# Tuning a nanobody against a MazG-like protein

The target is an NTP pyrophosphohydrolase MazG-like domain-containing protein, and the sequence used here may cover just one domain of it. Its site is mostly helical, with a few loop residues, and mixes aromatic side chains with many acidic ones. The binder is a 124-residue nanobody. Every structure and binding outcome below comes from computation, with nothing measured.

Target sequence: MNEFQKRIRQFAEDREWGQFHNPKDLLLGIIEEVGEMRNIVKWEQDPERLRKALLDNKEELEDNIGDLYWFLALLANSGEVNIDHAIEKVIRKNEHRFPAKETKSVHTNVKLGGKDRQYEDH

Starting nanobody: QVQLVESVGGLVQPGDSLRLSCAASGPTFSAYNFAWFRQVPGKEREFVSHISRFGSTYYADSVEGRFTISRDSAKRTVYLQMNTLAPEDTAAYYCAATDSKFGVIIRPSDADSWGQGTLVTVSS

Predicted starting complex, target first:
């Protein structure tokens, strides 16, 4: 568990709330919170204002992110998942799948007469 | 700031059933978690049952299998169906609520709002 997961587990244990944090309610709480975050943008029709919507609503966004993380931590604690380990795993997988540099492959493909995009030959 | 009003309780015989209702008025009903507590004179309020805003239900061991909590969003009402009543169920029953996203109501301090209470008496 990361440090926030430990603090949130302790909060729930101190209050004997553990039996009430069933996975279905936690997932519904996550969905509800995502729905609240959508409200920051759903009324904005102007493309320019939409691009700035999060910056213009920073306090609300901060509250929503914190609440989401709270539910996610409860869910992760239920499943004995370390959130930091989970995201590190996703980052490493994506770095491997989508390397930042493609010039090595493009350079080789051009010399061999290829016209394909560099990621098509990988 | 939800306002809670319990139905009239009653005097019943052992083995009887009784249904309590709790009318909730004020802000959006669907945002609230609800619970029932009961209190015997000279004792602290005792947890009876909880229903989450998503419909998940929980019961104290002493009532599980006999009592059922439910909610009806259309009527903005919470119910406690009490079956197989016994003299030890005699108490004042209170409806409680919170709109905290993270709140569970198993302690009196967990609730933000309370009804006035209603007396249920089971004769011996």
């Amino acid at each position: 568990m990361n440090e926030f997961q430990k603090r949130i587990r302790q909060f729930a244990e101190d209050r004997e709330w553990g039996q009430f944090h069933n996975p279905k309610d936690l997932l519904l709480g996550i969905i509800e919170e995502v729905g609240e975050m959508r409200n920051i943008v759903k009324w904005e029709q102007d493309p320019e204002r939409l691009r700035k919507a999060l910056l213009d609503n920073k306090e609300e966004l901060e509250d929503n992110i914190g609440d989401l993380y709270w539910f996610l931590a409860l869910l992760a604690n239920s499943g004995e998942v370390n959130i930091d380990h989970a995201i590190e795993k996703v980052i490493r997988k994506n770095e491997h799948r989508f390397p930042a540099k493609e010039t090595k492959s493009v350079h080789t493909n051009v010399k061999l007469g290829g016209k394909d995009r560099q990621y098509e030959d990988h | 700031q939800v306002q809670l009003v319990e139905s009239v309780g009653g005097l019943v015989q052992p083995g009887d059933s009784l249904r309590l209702s709790c009318a909730a008025s004020g802000p959006t009903f669907s945002a609230y978690n609800f619970a029932w507590f009961r209190q015997v004179p000279g004792k602290e309020r005792e947890f009876v049952s909880h229903i989450s805003r998503f419909g998940s239900t929980y019961y104290a061991d002493s009532v599980e299998g006999r009592f059922t909590i439910s909610r009806d969003s259309a009527k903005r009402t919470v119910y406690l169906q009490m079956n197989t009543l016994a003299p030890e169920d005699t108490a004042a029953y209170y409806c409680a609520a919170t709109d905290s996203k993270f709140g569970v109501i198993i302690r009196p301090s967990d609730a933000d709002s309370w009804g006035q209470g209603t007396l249920v008496t089971v004769s011996s």

Residues are numbered sequentially along each chain, not by an antibody scheme. At the start, the nanobody's CDR2 loop covers the target from Phe20 to Glu32, while CDR3 reaches Trp17, Phe20, Trp70 and the acids Glu33, Glu36 and Asp67. Each variant is compared with the baseline, the best design up to that point.

## 1. Ile106→Tyr + Asp110→Glu

With these two CDR3 changes, the nanobody is predicted to bind better. Ile106 lies against the target's Glu16, Trp17 and Phe20; tyrosine gives up Trp17 but adds a hydrogen bond to Glu16. Asp110 only grazes Trp17, whereas the longer glutamate rests against it and forms a hydrogen bond. The nanobody's framework residue Phe47 also meets Phe20.

Either change could be responsible, and both enter the baseline.

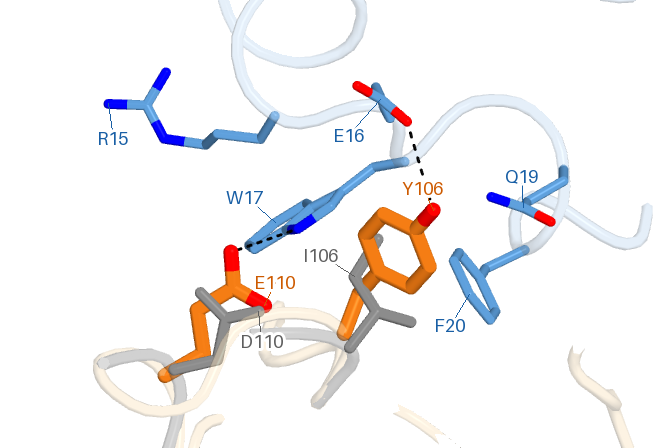
Ile106→Tyr + Asp110→Glu near the target's Glu16, Trp17 and Phe20, with old side chains gray, new ones orange and target residues blue. Here and below, any dashes link polar atoms that lie close in one sampled model; the discussion ignores those that don't recur across predictions.

## 2. Tyr106→Asn

This CDR3 change is predicted to be neutral. Asparagine loses tyrosine's contacts with the target's Glu16, but still touches Phe20 and hydrogen-bonds to the backbone of Arg15. One polar contact may make up for another, so a ring seems dispensable here. The baseline keeps Tyr106.

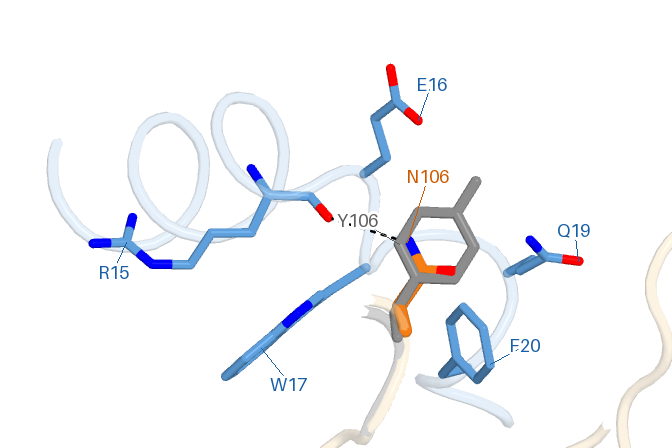
Tyr106→Asn beside the target's Arg15, Glu16 and Phe20.

## 3. Phe102→Ile

Isoleucine at this CDR3 position performs about as well as the baseline in silico. Phenylalanine lies against the target's Asp67, Trp70 and Phe71, while isoleucine reaches only Trp70. The ring's extra contacts apparently add little. Phe102 stays for now.

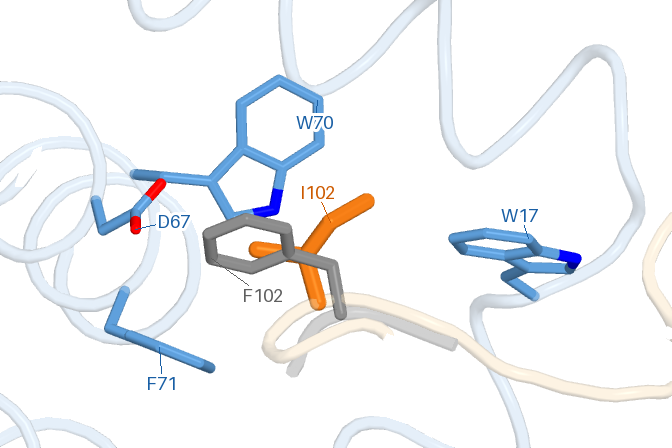
Phe102→Ile with the target's Asp67, Trp70 and Phe71.

## 4. Phe102→Asp

Aspartate at the same position is expected to enhance affinity. It leaves the target's Asp67 and Phe71, nestles against Trp17 and His21, and hydrogen-bonds to His21 and Trp70. Histidine and tryptophan carry ring NH groups that a carboxylate can pair with and a phenyl ring cannot.

Those bonds plausibly outweigh the salt bridge that the nanobody's Lys101 loses with Asp67. Asp102 joins the baseline.

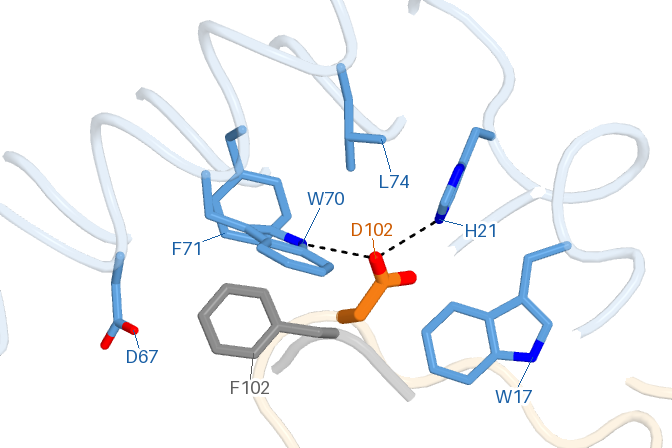
Phe102→Asp among the target's Trp17, His21, Asp67, Trp70 and Phe71.

## 5. Ser52→Asn

This CDR2 variant outperforms the baseline in silico. Both serine and asparagine hydrogen-bond to the target's Asp25, and elsewhere the nanobody's Phe47 loses touch with Phe20. The amide may meet the acid at a better angle, but the contacts alone do not explain the gain. Asn52 is carried forward.

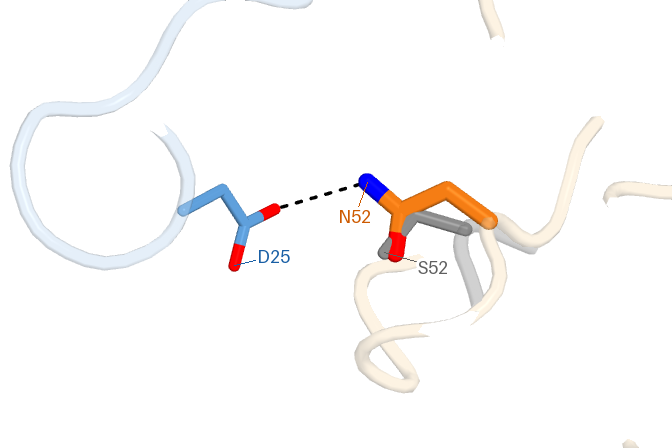
Ser52→Asn next to the target's Asp25.

## 6. Phe54→His

Histidine at this CDR2 position is predicted to bind far worse. Phe54 lies along a target helix, over Asp25, Leu28 and Gly29, where glycine's lack of a side chain leaves room for a flat ring. The variant yields no reliable bound structure, so its contacts are unknown. A smaller, more polar ring may cover this patch poorly, and Phe54 is retained.

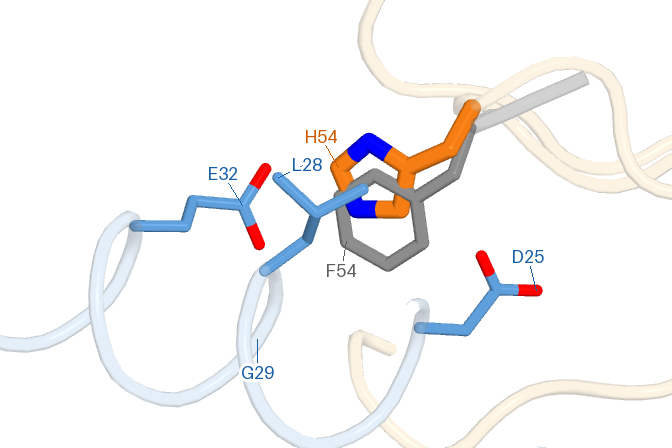
Phe54→His laid onto the baseline's pose, near the target's Asp25, Leu28 and Gly29.

## 7. Asp102→Phe + Tyr106→Ile

Restoring these two starting CDR3 residues is expected to reduce affinity sharply. Phe102 returns to the target's Asp67, Trp70 and Phe71, giving up the hydrogen bonds to His21 and Trp70. Ile106 touches Trp17 as well as Glu16 and Phe20.

The nanobody's Lys101 regains its salt bridge with Asp67, and its Arg107 bonds to Glu16 and the Arg15 backbone, yet these gains do not compensate. Losing Asp102 probably contributes, given variant 4, though the two changes cannot be separated here. Neither is kept.

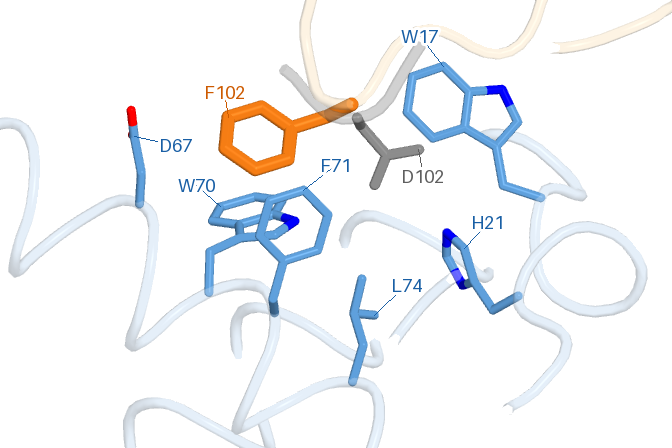
Asp102→Phe, one of this variant's changes, with the target's His21, Asp67, Trp70 and Phe71.

## 8. Phe54→Met

The CDR2 methionine variant underperforms badly in silico. No trustworthy pose emerges to show what replaces the ring's contact with the target's Asp25, Leu28 and Gly29. Methionine is hydrophobic but flexible, which suggests that this patch needs a rigid, flat shape as well as a nonpolar surface. The baseline is unchanged.

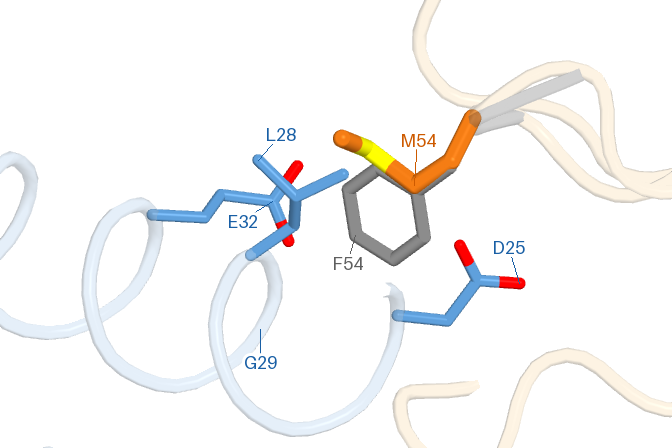
Phe54→Met placed on the baseline's pose, by the target's Asp25, Leu28 and Gly29.

## 9. Glu110→Leu

Leucine at this CDR3 position is predicted to be strongly deleterious. Glutamate leans on the target's Trp17 and hydrogen-bonds to it, while leucine cannot form that bond and hardly reaches the ring.

The effects extend to CDR2, where His50 loses contact with the target's Phe20 and Tyr58 loses its hydrogen bonds to Asn22 and the Phe20 backbone. Glu110 may help seat the whole nanobody, and it stays.

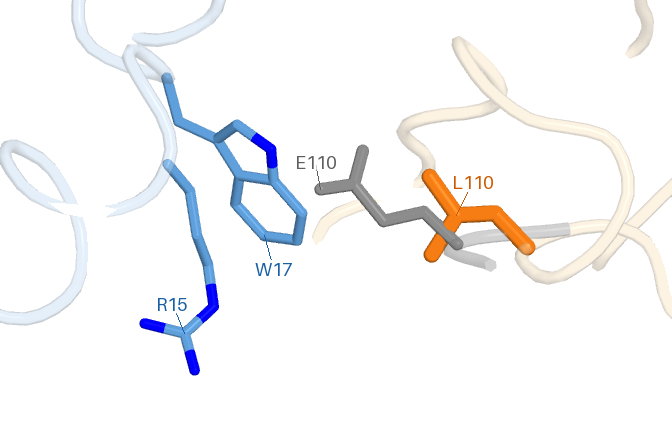
Glu110→Leu near the target's Arg15 and Trp17.

## 10. Asp102→Phe + Glu110→Asp

This pair of CDR3 reversions is predicted to bind worse. Phe102 contacts the target's Trp70 and Phe71 but lacks aspartate's hydrogen bonds, and the nanobody's Lys101 again forms a salt bridge with Asp67. Asp110 preserves both the contact and the hydrogen bond with Trp17.

That makes position 102 the likelier cause, although this variant does not isolate it. Both changes are dropped.

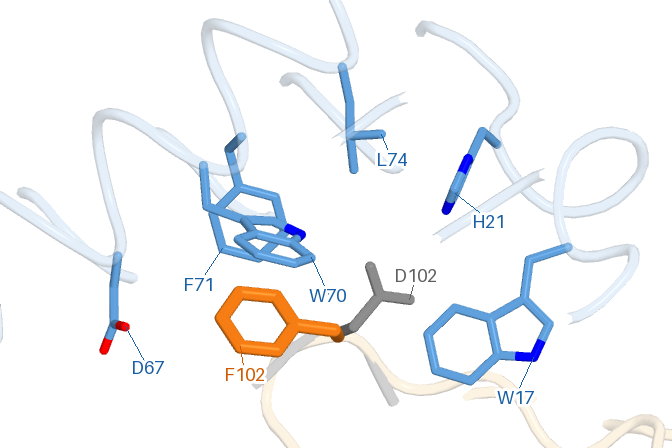
Asp102→Phe, one change of the pair, among the target's Trp17, His21, Trp70 and Phe71.

## 11. Phe54→Lys

A large loss of affinity is expected from this CDR2 change. The complex cannot be modelled with confidence. Lysine might seem suited to the target's nearby Asp25 and Glu32, but like histidine and methionine, it probably cannot reproduce the broad nonpolar face that phenylalanine sets against Leu28 and Gly29. Phe54 remains.

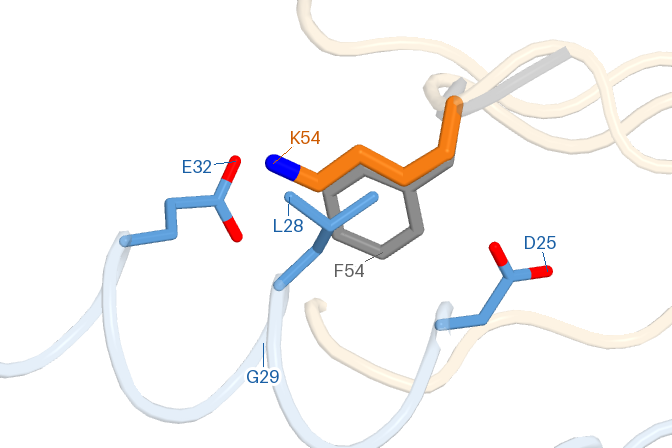
Phe54→Lys overlaid on the baseline's pose, with the target's Asp25, Leu28, Gly29 and Glu32.

## 12. Val104→Phe

Enlarging this CDR3 residue is predicted to make binding much worse. Valine fits against the target's Trp17 and Phe20, and phenylalanine keeps those contacts while extending to His21.

Meanwhile, the nanobody's Asp102 no longer rests against His21, its Lys101 leaves Asp67, and its Phe54 leaves Gly29. The ring seems to crowd a snug space and displace other parts of the interface. The baseline keeps valine.

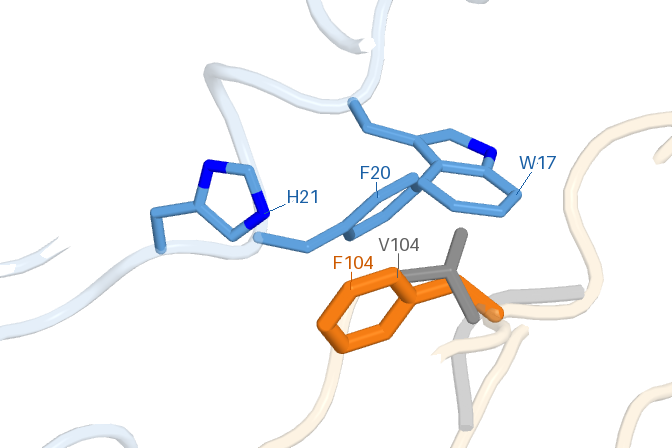
Val104→Phe against the target's Trp17, Phe20 and His21.

## 13. Glu110→Ile

In silico, isoleucine at this CDR3 position falls far short of the baseline. It loses glutamate's hydrogen bond to the target's Trp17 and only brushes the ring. The nanobody's His50 parts from Phe20, its Tyr58 loses the bond to Asn22, and its Lys101 shifts from Asp67 to Phe71.

The resemblance to leucine suggests that this position needs a hydrogen-bond acceptor. Glu110 is kept.

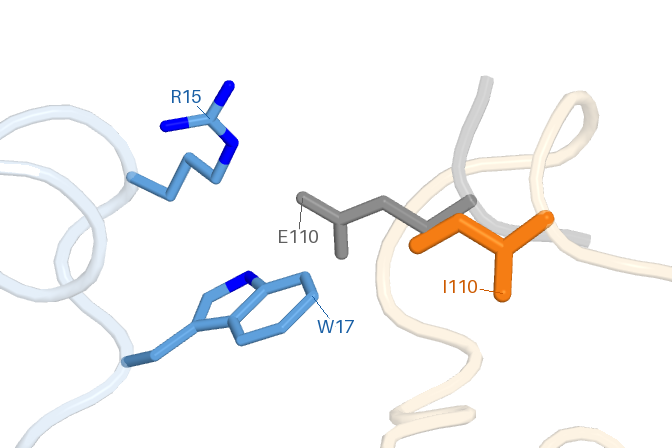
Glu110→Ile beside the target's Arg15 and Trp17.

## 14. Arg53→Ser

Serine at this CDR2 position is expected to reduce affinity greatly. Arg53 forms a salt bridge with the target's Glu32, which a short, uncharged side chain cannot replace. The variant has no dependable pose, so blaming the missing charge pair is an inference. Arg53 stays in the baseline.

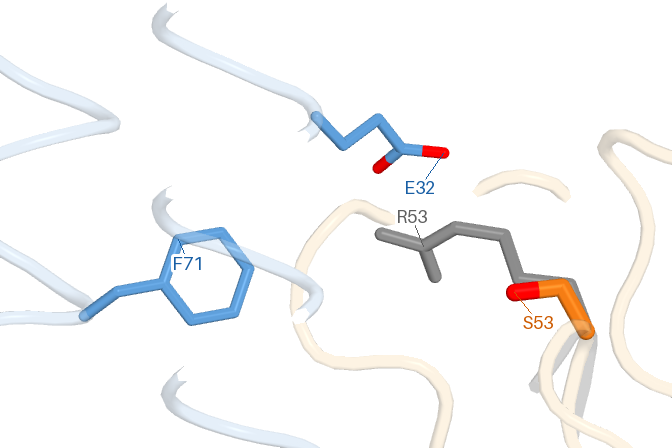
Arg53→Ser laid onto the baseline's pose, near the target's Glu32 and Phe71.

## 15. Tyr106→Asp

This CDR3 change is predicted to be highly deleterious. In the current baseline, tyrosine lies against the target's Glu16 and Phe20, while the aspartate variant gives no convincing bound structure.

Similarly sized asparagine is tolerated in variant 2, albeit on an earlier baseline, so charge is a likelier problem than size. Aspartate may be repelled by Glu16, and it is not adopted.

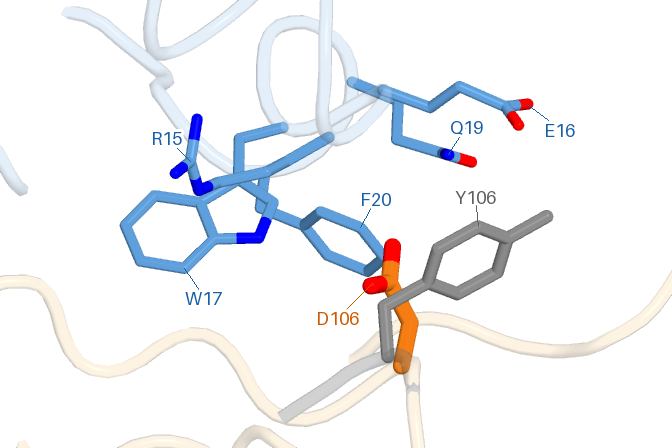
Tyr106→Asp set on the baseline's pose, by the target's Arg15, Glu16 and Phe20.

## The final design

The best design overall is variant 5, which carries Ser52→Asn + Phe102→Asp + Ile106→Tyr + Asp110→Glu. It is predicted to bind far better than the starting nanobody, and its interface is modelled with confidence.

Final nanobody: QVQLVESVGGLVQPGDSLRLSCAASGPTFSAYNFAWFRQVPGKEREFVSHINRFGSTYYADSVEGRFTISRDSAKRTVYLQMNTLAPEDTAAYYCAATDSKDGVIYRPSEADSWGQGTLVTVSS

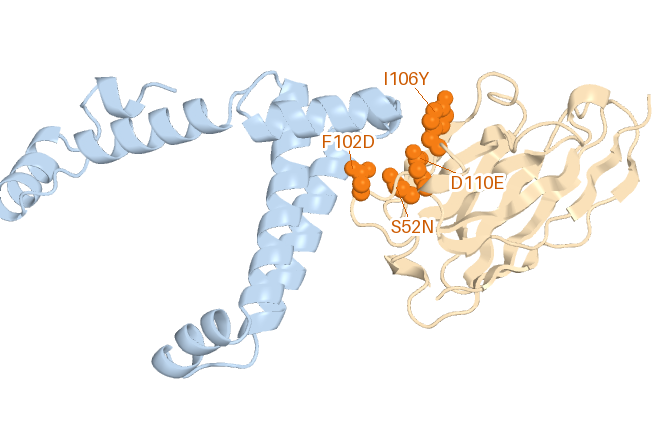
The final complex, with the target pale blue, the nanobody pale orange and the side chains that differ from the start as orange spheres.

## What this target wants from a binder

In CDR2, the predictions favor phenylalanine at 54 over the target's Leu28 and Gly29, arginine at 53 opposite Glu32, and asparagine at 52 beside Asp25. The nanobody's Ser56 and Tyr58 add hydrogen bonds around Asn22, and its Lys101 pairs with Glu33 and Glu36, though none of these was varied.

In CDR3, the predictions favor polar partners for the target's rings: aspartate at 102 for His21 and Trp70, and an acid at 110 for Trp17, with glutamate in the best design. Position 104 suits a compact hydrophobic residue such as valine, and 106 accepts tyrosine or the uncharged, polar asparagine.

They disfavor replacing Phe54 with histidine, methionine or lysine, trimming Arg53 to serine, and reverting 102 to phenylalanine. Also best avoided are a bulky ring at 104, aspartate at 106, and leucine or isoleucine at 110.